Designing a nanobody against a DUF7041 domain

The site on this DUF7041 domain-containing protein from Bilateria posed a problem of mixed chemistry. Leucines lay beside acidic and polar side chains, across helices and an adjoining loop. A nanobody would have to cover the nonpolar surface without stranding polar groups away from water or a hydrogen-bonding partner. All structures and binding effects here were computed, not measured.

Target sequence: MHAVALKLPEFWQEHAAVWFAQAEAQFALRGITQEDTKYFYVVAALNSSTASRVLSLLQDPPEDDKYLALKQLLLETFELSEPERARKLLTLPGWGILNRRS

Starting nanobody: QVQLQESGGGLVQAGDSLRLSCAASGRTFKLYAVGWFRQAPGKEREFVAASSKGTYYADSVKGRFTISRNNAKNTVYLQMNSLKPEDTAVYYCVARNPYMGSGEIREADVGYWGQGTQVTVSS

The two are predicted to dock like this:
Amino acid sequence: MHAVALKLPEFWQEHAAVWFAQAEAQFALRGITQEDTKYFYVVAALNSSTASRVLSLLQDPPEDDKYLALKQLLLETFELSEPERARKLLTLPGWGILNRRS
Amino acid sequence: QVQLQESGGGLVQAGDSLRLSCAASGRTFKLYAVGWFRQAPGKEREFVAASSKGTYYADSVKGRFTISRNNAKNTVYLQMNSLKPEDTAVYYCVARNPYMGSGEIREADVGYWGQGTQVTVSS
């Protein structure tokens, strides 16, 4: 198979769920289905800050379901709860003026 | 995602035994540290037991309570023997991502909570 290199955009800590939705679309477009293959694409998309937060998994990944485990850990580490998300938006300095369009 | 549902609570007398069950859903259940917290009236939640790479117990229940799990059935159990009035509480099944801690489960690290089941131990 001649694989054109897929390069995912750098992981988005503040929009982890959206980032995974886009990554999974790219996997589907290219017929990428294997857990290990998806796992390594995600790892390659992590900057040092993100990688350090999930280092324990990277150093001792599970035997099976590596992509699912990494996806779950990233979502649980970075996804804000609904109350926290709402509170953060209301407390940002420019919220009343600039953030009405975000 | 993991969803947790407890069952098996009830009213018993001091010295009795009771077995709690927790049914879990989700494809990643087998990866998670699972366990139990409890909250007595007017008190903070406290750790009871956990099953991960090993089993861990709060000092107040060691020797009386036994945690076990069946990953094929997505179920965790808490066998409670020699119950005391001080064990009266709402018992919560909990799960923690295995990469967010080790050993006993700290409340701050709990990712998922069940709805709770009441255990009442009368003297």
């Amino acid at each position: 198979m001649h694989a054109v290199a897929l390069k995912l955009p750098e992981f988005w800590q503040e929009h982890a769920a959206v980032w995974f939705a886009q990554a999974e679309a790219q996997f589907a477009l290219r017929g990428i289905t294997q857990e290990d293959t998806k796992y390594f694409y995600v790892v390659a998309a992590l900057n040092s800050s993100t990688a350090s937060r999930v280092l324990s998994l990277l150093q001792d990944p599970p035997e099976d379901d590596k992509y699912l485990a990494l996806k779950q850990l990233l979502l649980e580490t970075f996804e804000l709860s609904e109350p926290e998300r709402a509170r953060k938006l209301l407390t940002l300095p420019g919220w009343g003026i600039l953030n009405r369009r975000s | 995602q993991v969803q947790l549902q407890e069952s098996g609570g009830g009213l018993v007398q001091a010295g009795d035994s009771l077995r709690l069950s927790c049914a879990a859903s989700g494809r990643t259940f087998k990866l998670y540290a699972v366990g139990w917290f409890r909250q007595a009236p007017g008190k903070e939640r406290e750790f009871v037991a956990a099953s991960s790479k090993g089993t861990y117990y709060a000092d107040s229940v060691k020797g009386r309570f036994t945690i076990s799990r069946n990953n094929a059935k997505n179920t965790v159990y808490l066998q409670m023997n020699s119950l005391k009035p001080e064990d009266t509480a709402v018992y919560y099944c909990v799960a923690r991502n295995p990469y967010m801690g080790s050993g006993e489960i700290r409340e701050a690290d709990v990712g998922y909570w069940g709805q709770g089941t009441q255990v009442t131990v009368s003297s």

Numbering runs sequentially along each chain rather than by an antibody scheme. All mutations were in the binder, and each step was built on and compared with the parent sequence, the best design up to then.

Step 1. N97->Y + Y99->H + Y112->F changed CDR3. N97 and Y112 had hydrogen-bonded to and packed against target E76. Y99 had rested on target S56, L57 and L73 and hydrogen-bonded to the D60 backbone. The predicted interface was far worse than the parent's. No reliable pose emerged, though disturbing two partners of E76 along with the link to the loop could plausibly explain the loss.

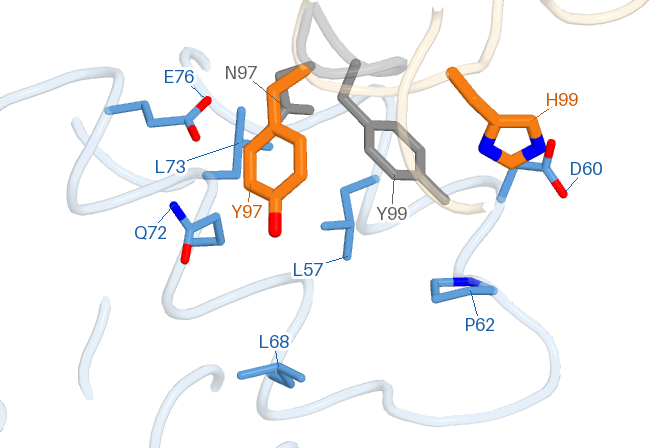
Y99->H and N97->Y, laid onto the parent's pose near target L57, D60, L73 and E76, with old side chains gray, new ones orange and target residues blue. Only one of the repeated predictions is pictured each time, with dashes for its possible hydrogen bonds; only those that persist from model to model count as bonds in the text.

Step 2. Y32->R + Y99->L + Y112->F replaced three tyrosines. Y32, in CDR1, had hydrogen-bonded to target E76, as had Y112, while Y99 had spanned the leucines and the loop. Introducing these gave a steep decline in predicted binding. The variant could not be placed with confidence. Arginine can pair with glutamate, but any such benefit apparently fell short of replacing three phenol groups.

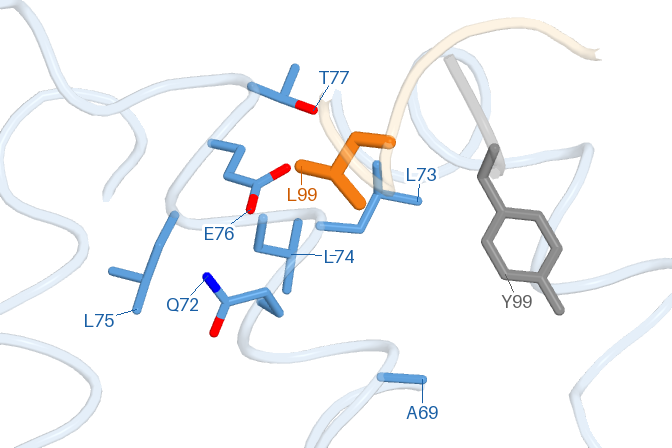
Y99->L, laid onto the parent's pose, with target Q72, L73, E76 and T77.

Step 3. R27->Y + Y99->V altered a CDR1 contact with target L68 and the ring lying on target L57 and L73. Binding-wise, the variant was predicted to be severely impaired. Its pose was uncertain. Valine is nonpolar but short, and has no hydroxyl to offer the target loop, which may have contributed.

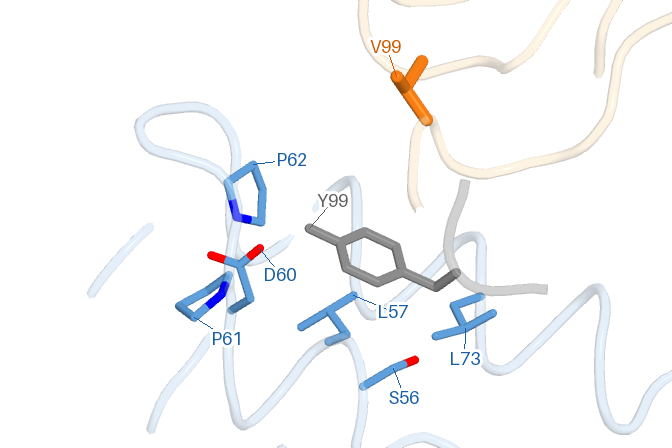
Y99->V, laid onto the parent's pose, with target S56, L57, D60 and L73.

Step 4. N97->L + M100->S replaced an amide bonded to target E76 and a CDR3 methionine lying across target L73, E76 and T77. Afterward, the binder was expected to bind more loosely. No dependable pose resulted. The pair may have inverted the local chemistry, putting a hydrocarbon by the carboxylate and a small polar group by the leucine.

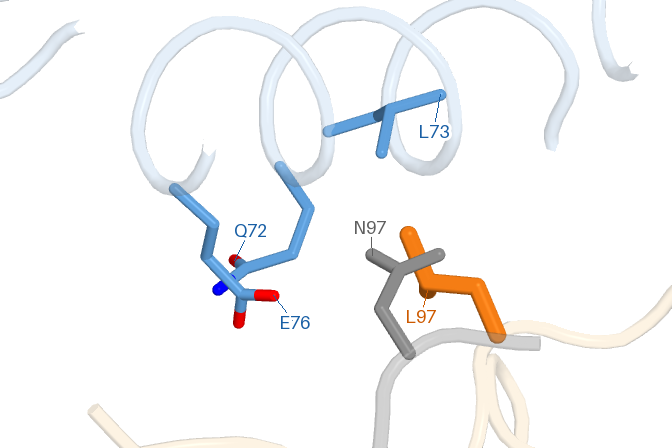
N97->L near target Q72, L73 and E76.

Step 5. L31->F + Y99->F changed a CDR1 leucine that had only grazed target P62 and A69, and the tyrosine bonded to the target D60 backbone. The modelled interface was much poorer than the parent's. The binder's placement was unresolved. F99 kept the ring but lacked the hydroxyl, a possible cause, though added bulk at position 31 could also have mattered.

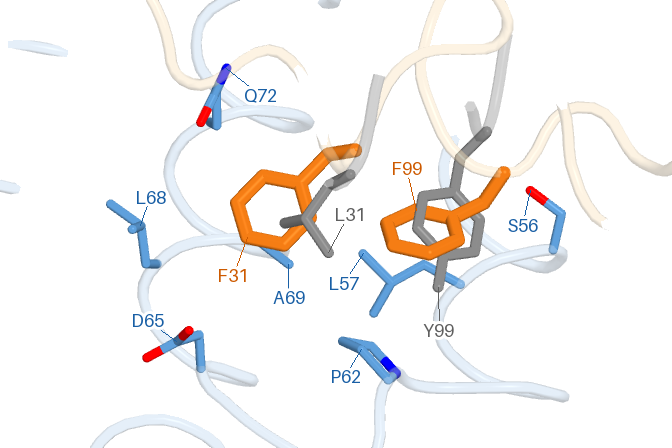
Y99->F and L31->F near target S56, L57, P62 and A69.

Step 6. T28->A + Y99->N changed a CDR1 contact with target L68 and the tyrosine covering target S56, L57 and L73. These brought a large drop in predicted binding. No trustworthy pose was found. Asparagine can donate hydrogen bonds, but probably lacked the reach and nonpolar surface of tyrosine.

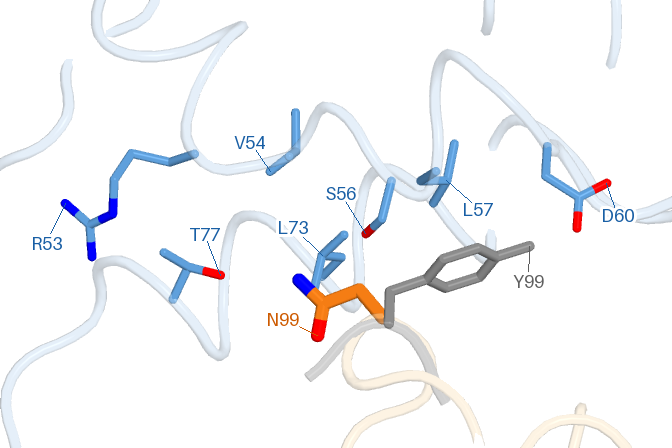
Y99->N, laid onto the parent's pose, with target S56, L57, D60 and L73.

Step 7. R27->S + K53->R + Y99->L involved all three CDRs. R27 had touched target L68, K53 in CDR2 had made no stable contact, and Y99 had bridged helix and loop. In modelled binding, the variant was impaired. Its pose was again doubtful. Leucine might suit the target's leucines, but its side chain could not supply the bond to D60.

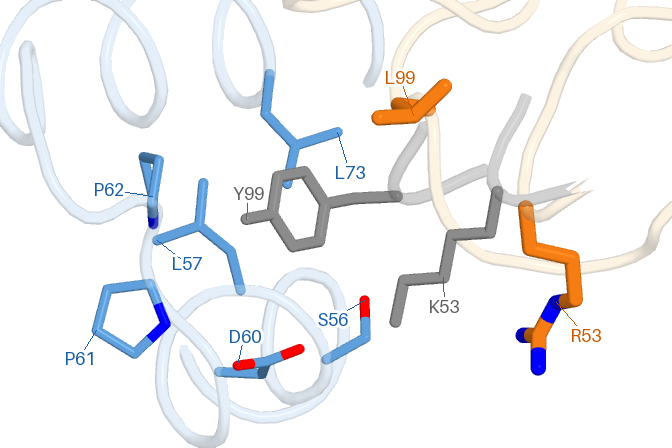
Y99->L and K53->R, laid onto the parent's pose, with target L57, D60, P62 and L73.

Step 8. V110->A + G111->L changed two CDR3 residues that had lacked steady target contacts. After these mutations, the binder was predicted to bind tighter. A110 stayed out of contact, while L111 packed against target E76. The leucine probably added useful cover beside a glutamate already held by hydrogen bonds, though the two mutations were not tested separately. This variant became the parent sequence.

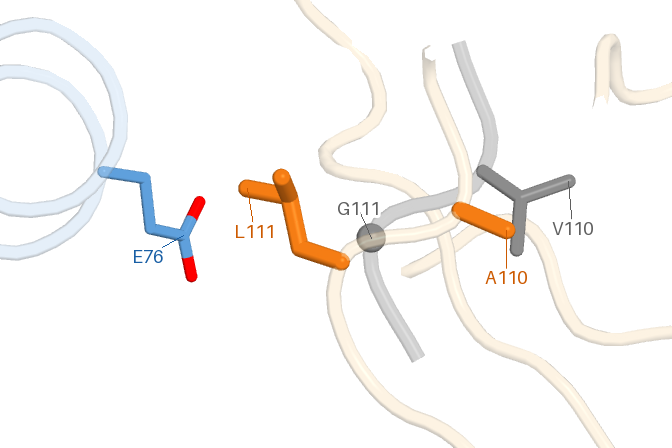
G111->L and V110->A with target E76.

Step 9. K53->R + Y99->L was applied to this new parent. Here K53 had brushed target D60, and Y99 had added a backbone hydrogen bond with target S56 to its earlier contacts. The computed interface was far worse than the parent's. No convincing pose formed. As in step 7, arginine at position 53 apparently could not make up for losing the tyrosine.

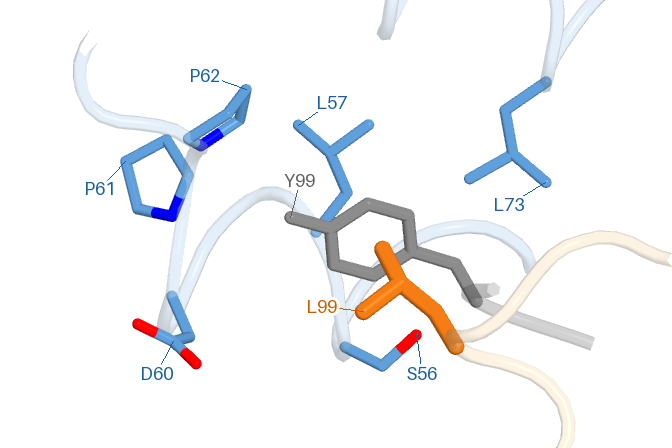
Y99->L, laid onto the parent's pose, with target S56, L57, D60 and L73.

Step 10. Y32->F + Y112->F removed the hydroxyls from two tyrosines that had hydrogen-bonded to and packed against target E76. The result was a sharp decline in predicted binding. The pose shifted: F32 lay against target Q72, and F112 only skimmed E76. Binder N97 gained packing on E76, but R27 lost a salt bridge with target D65. Since only the hydroxyls had changed, their bonds to the carboxylate were probably important, at least as a pair.

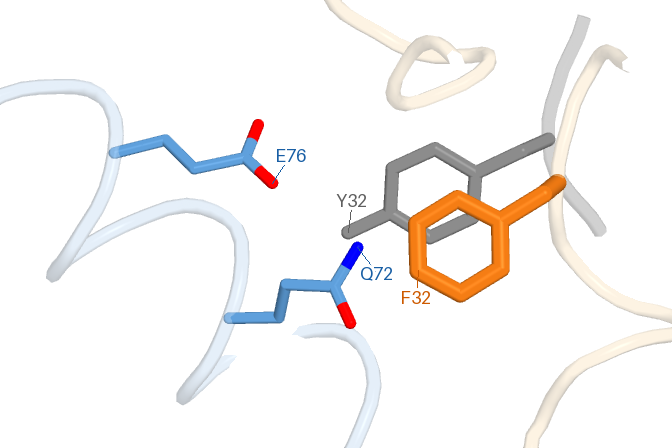
Y32->F with target Q72 and E76.

Step 11. L31->Y + Y32->L + Y99->D altered a faint contact with target A69, a hydrogen bond to target E76, and the ring on target S56, L57 and L73. Predicted binding was badly impaired. In a different pose, Y31 took over that patch and the bond to the D60 backbone. D99 made only glancing contact with target S52 and R53, as did L32 with L73 and E76. The patch thus seemed to favor tyrosine, but filling it from CDR1 did not offset the other changes.

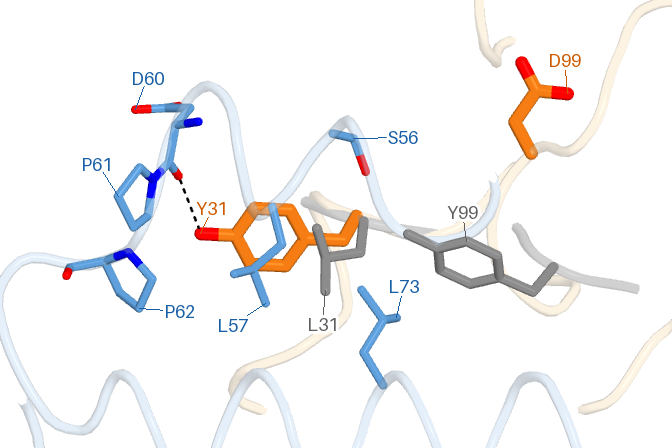
Y99->D and L31->Y, with the old binder laid onto the new pose, near target S56, L57, D60 and L73.

Step 12. T28->S + V34->M changed CDR1, where T28 had packed on target L68 and V34 had made no lasting contact. Afterward, the binder was expected to bind more tightly. Neither new residue steadily touched the target, but the pose shifted. Binder R27 traded its salt bridge with target D65 for one with E76, and also packed against and hydrogen-bonded to Q72. The benefit was perhaps indirect, through repositioning of CDR1. Both mutations passed into the parent sequence.

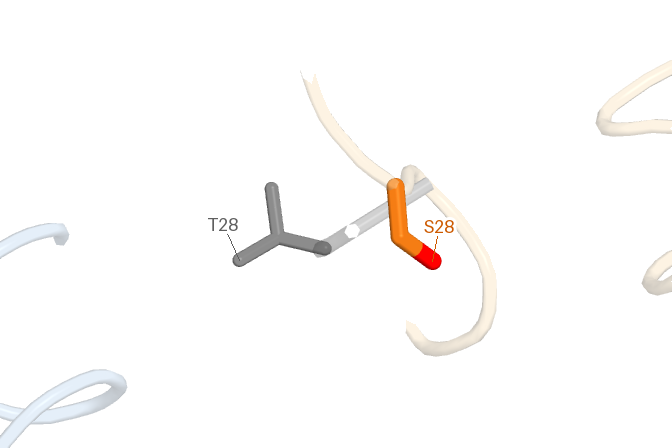
T28->S, with the old binder laid onto the new pose and no target residue close enough to draw.

Step 13. M100->L + E107->Y changed the methionine spanning target L73, E76 and T77, and a CDR3 glutamate with no regular contact. The predicted interface was worse than the parent's. In a shifted pose, L100 reached only L73, and binder R27 lost its contacts with Q72 and E76. Y107 gained packing on target R87 and T91, apparently too little to compensate. Branched leucine may have lacked methionine's reach.

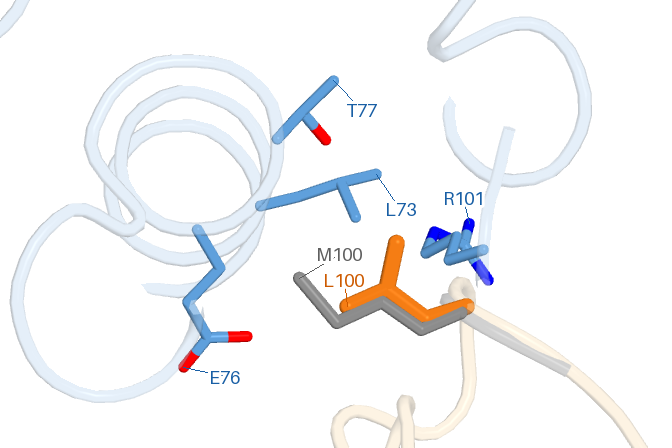
M100->L, with the old binder laid onto the new pose, near target L73, E76 and T77.

Step 14. S52->D + P98->I + E104->P changed one CDR2 and two CDR3 residues, none in steady contact with the target. Introducing them gave an improvement in predicted binding. The new residues also stayed out of contact. As the pose shifted, binder L31 packed on target A69 and Y32 gained a hydrogen bond to Q72, while R27 lost its salt bridge with E76. Removing one proline and adding another may have reshaped CDR3, but the contacts did not identify a responsible mutation. This became the parent sequence.

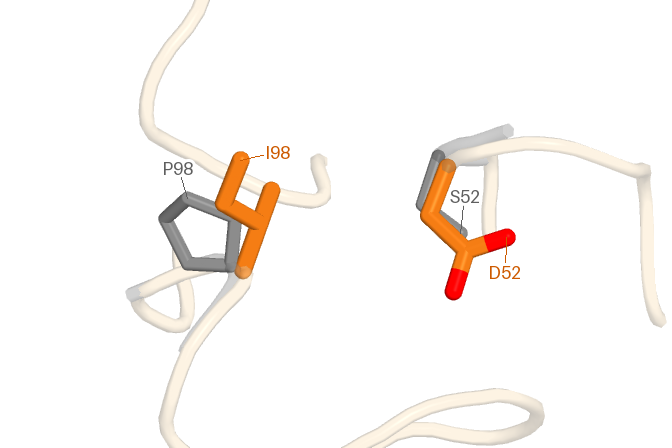
S52->D and P98->I, with no target residue close enough to draw.

Step 15. Y32->F + Y99->F + M100->F replaced the side chains bonded to target Q72, E76 and the D60 backbone, plus the methionine on L73, E76 and T77. The variant's modelled binding was heavily impaired. The pose shifted, and F32 merely packed on Q72. F99 kept its packing and its backbone bond with S56 but lost the bond to D60, while F100 no longer reached T77. Rings alone apparently could not stand in for the lost polar contacts.

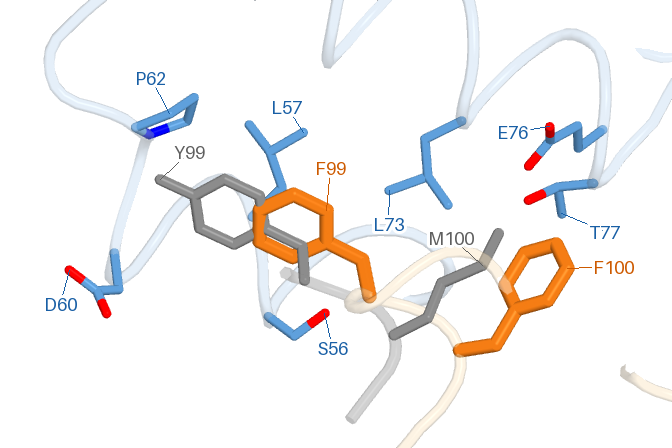
Y99->F and M100->F with target S56, L57, D60, L73, E76 and T77.

Step 16. N97->S + M100->L replaced the amide bonded to target E76 and the methionine across target L73, E76 and T77. After this, the binder was predicted to bind far more loosely. The pose moved, S97 made only marginal contact with L73 and E76, and L100 again packed on L73 alone. Both side chains were probably too short to preserve the original contacts.

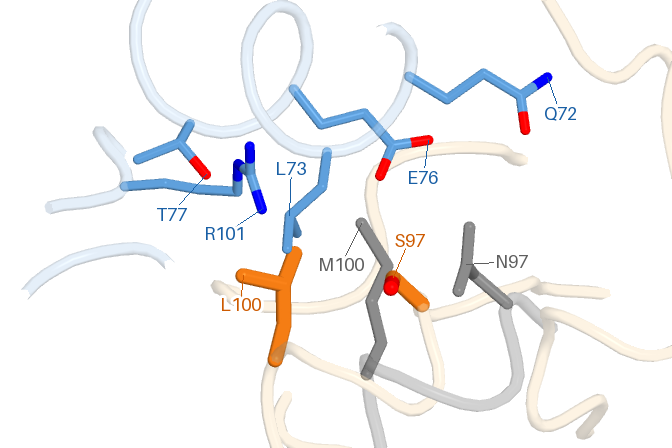
M100->L and N97->S with target Q72, L73, E76 and T77.

The best design overall came from step 14 and carried T28->S + V34->M + S52->D + P98->I + E104->P + V110->A + G111->L. Its interface was modelled with confidence, and its predicted binding was far better than that of the start.

Final nanobody: QVQLQESGGGLVQAGDSLRLSCAASGRSFKLYAMGWFRQAPGKEREFVAASDKGTYYADSVKGRFTISRNNAKNTVYLQMNSLKPEDTAVYYCVARNIYMGSGPIREADALYWGQGTQVTVSS

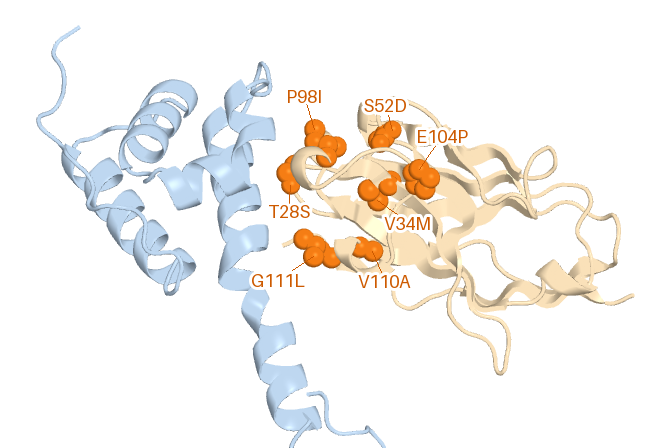
The whole final complex, with the target pale blue, the binder pale orange and side chains that differ from the start as orange spheres.

For this target, the predictions favored surrounding E76 with neutral hydrogen-bond donors: tyrosines at binder positions 32 and 112 and asparagine at 97, with Y32 also reaching target Q72. They favored tyrosine at 99, to cover target S56, L57 and L73 while bonding to the D60 backbone. Every variant that replaced it fared worse, although it was never mutated alone. A long, flexible methionine at 100 suited target L73, E76 and T77, and leucine at 111 covered E76 and L80. At the edge, binder R27 and L31 packed on target L68, with L31 also on A69.

The predictions argued against stripping the tyrosine hydroxyls, replacing N97, or making position 100 smaller, branched or aromatic, though these mutations always came in groups. The predicted gains came from leaving that core intact and varying nearby positions that had little or no direct contact, or only a peripheral one.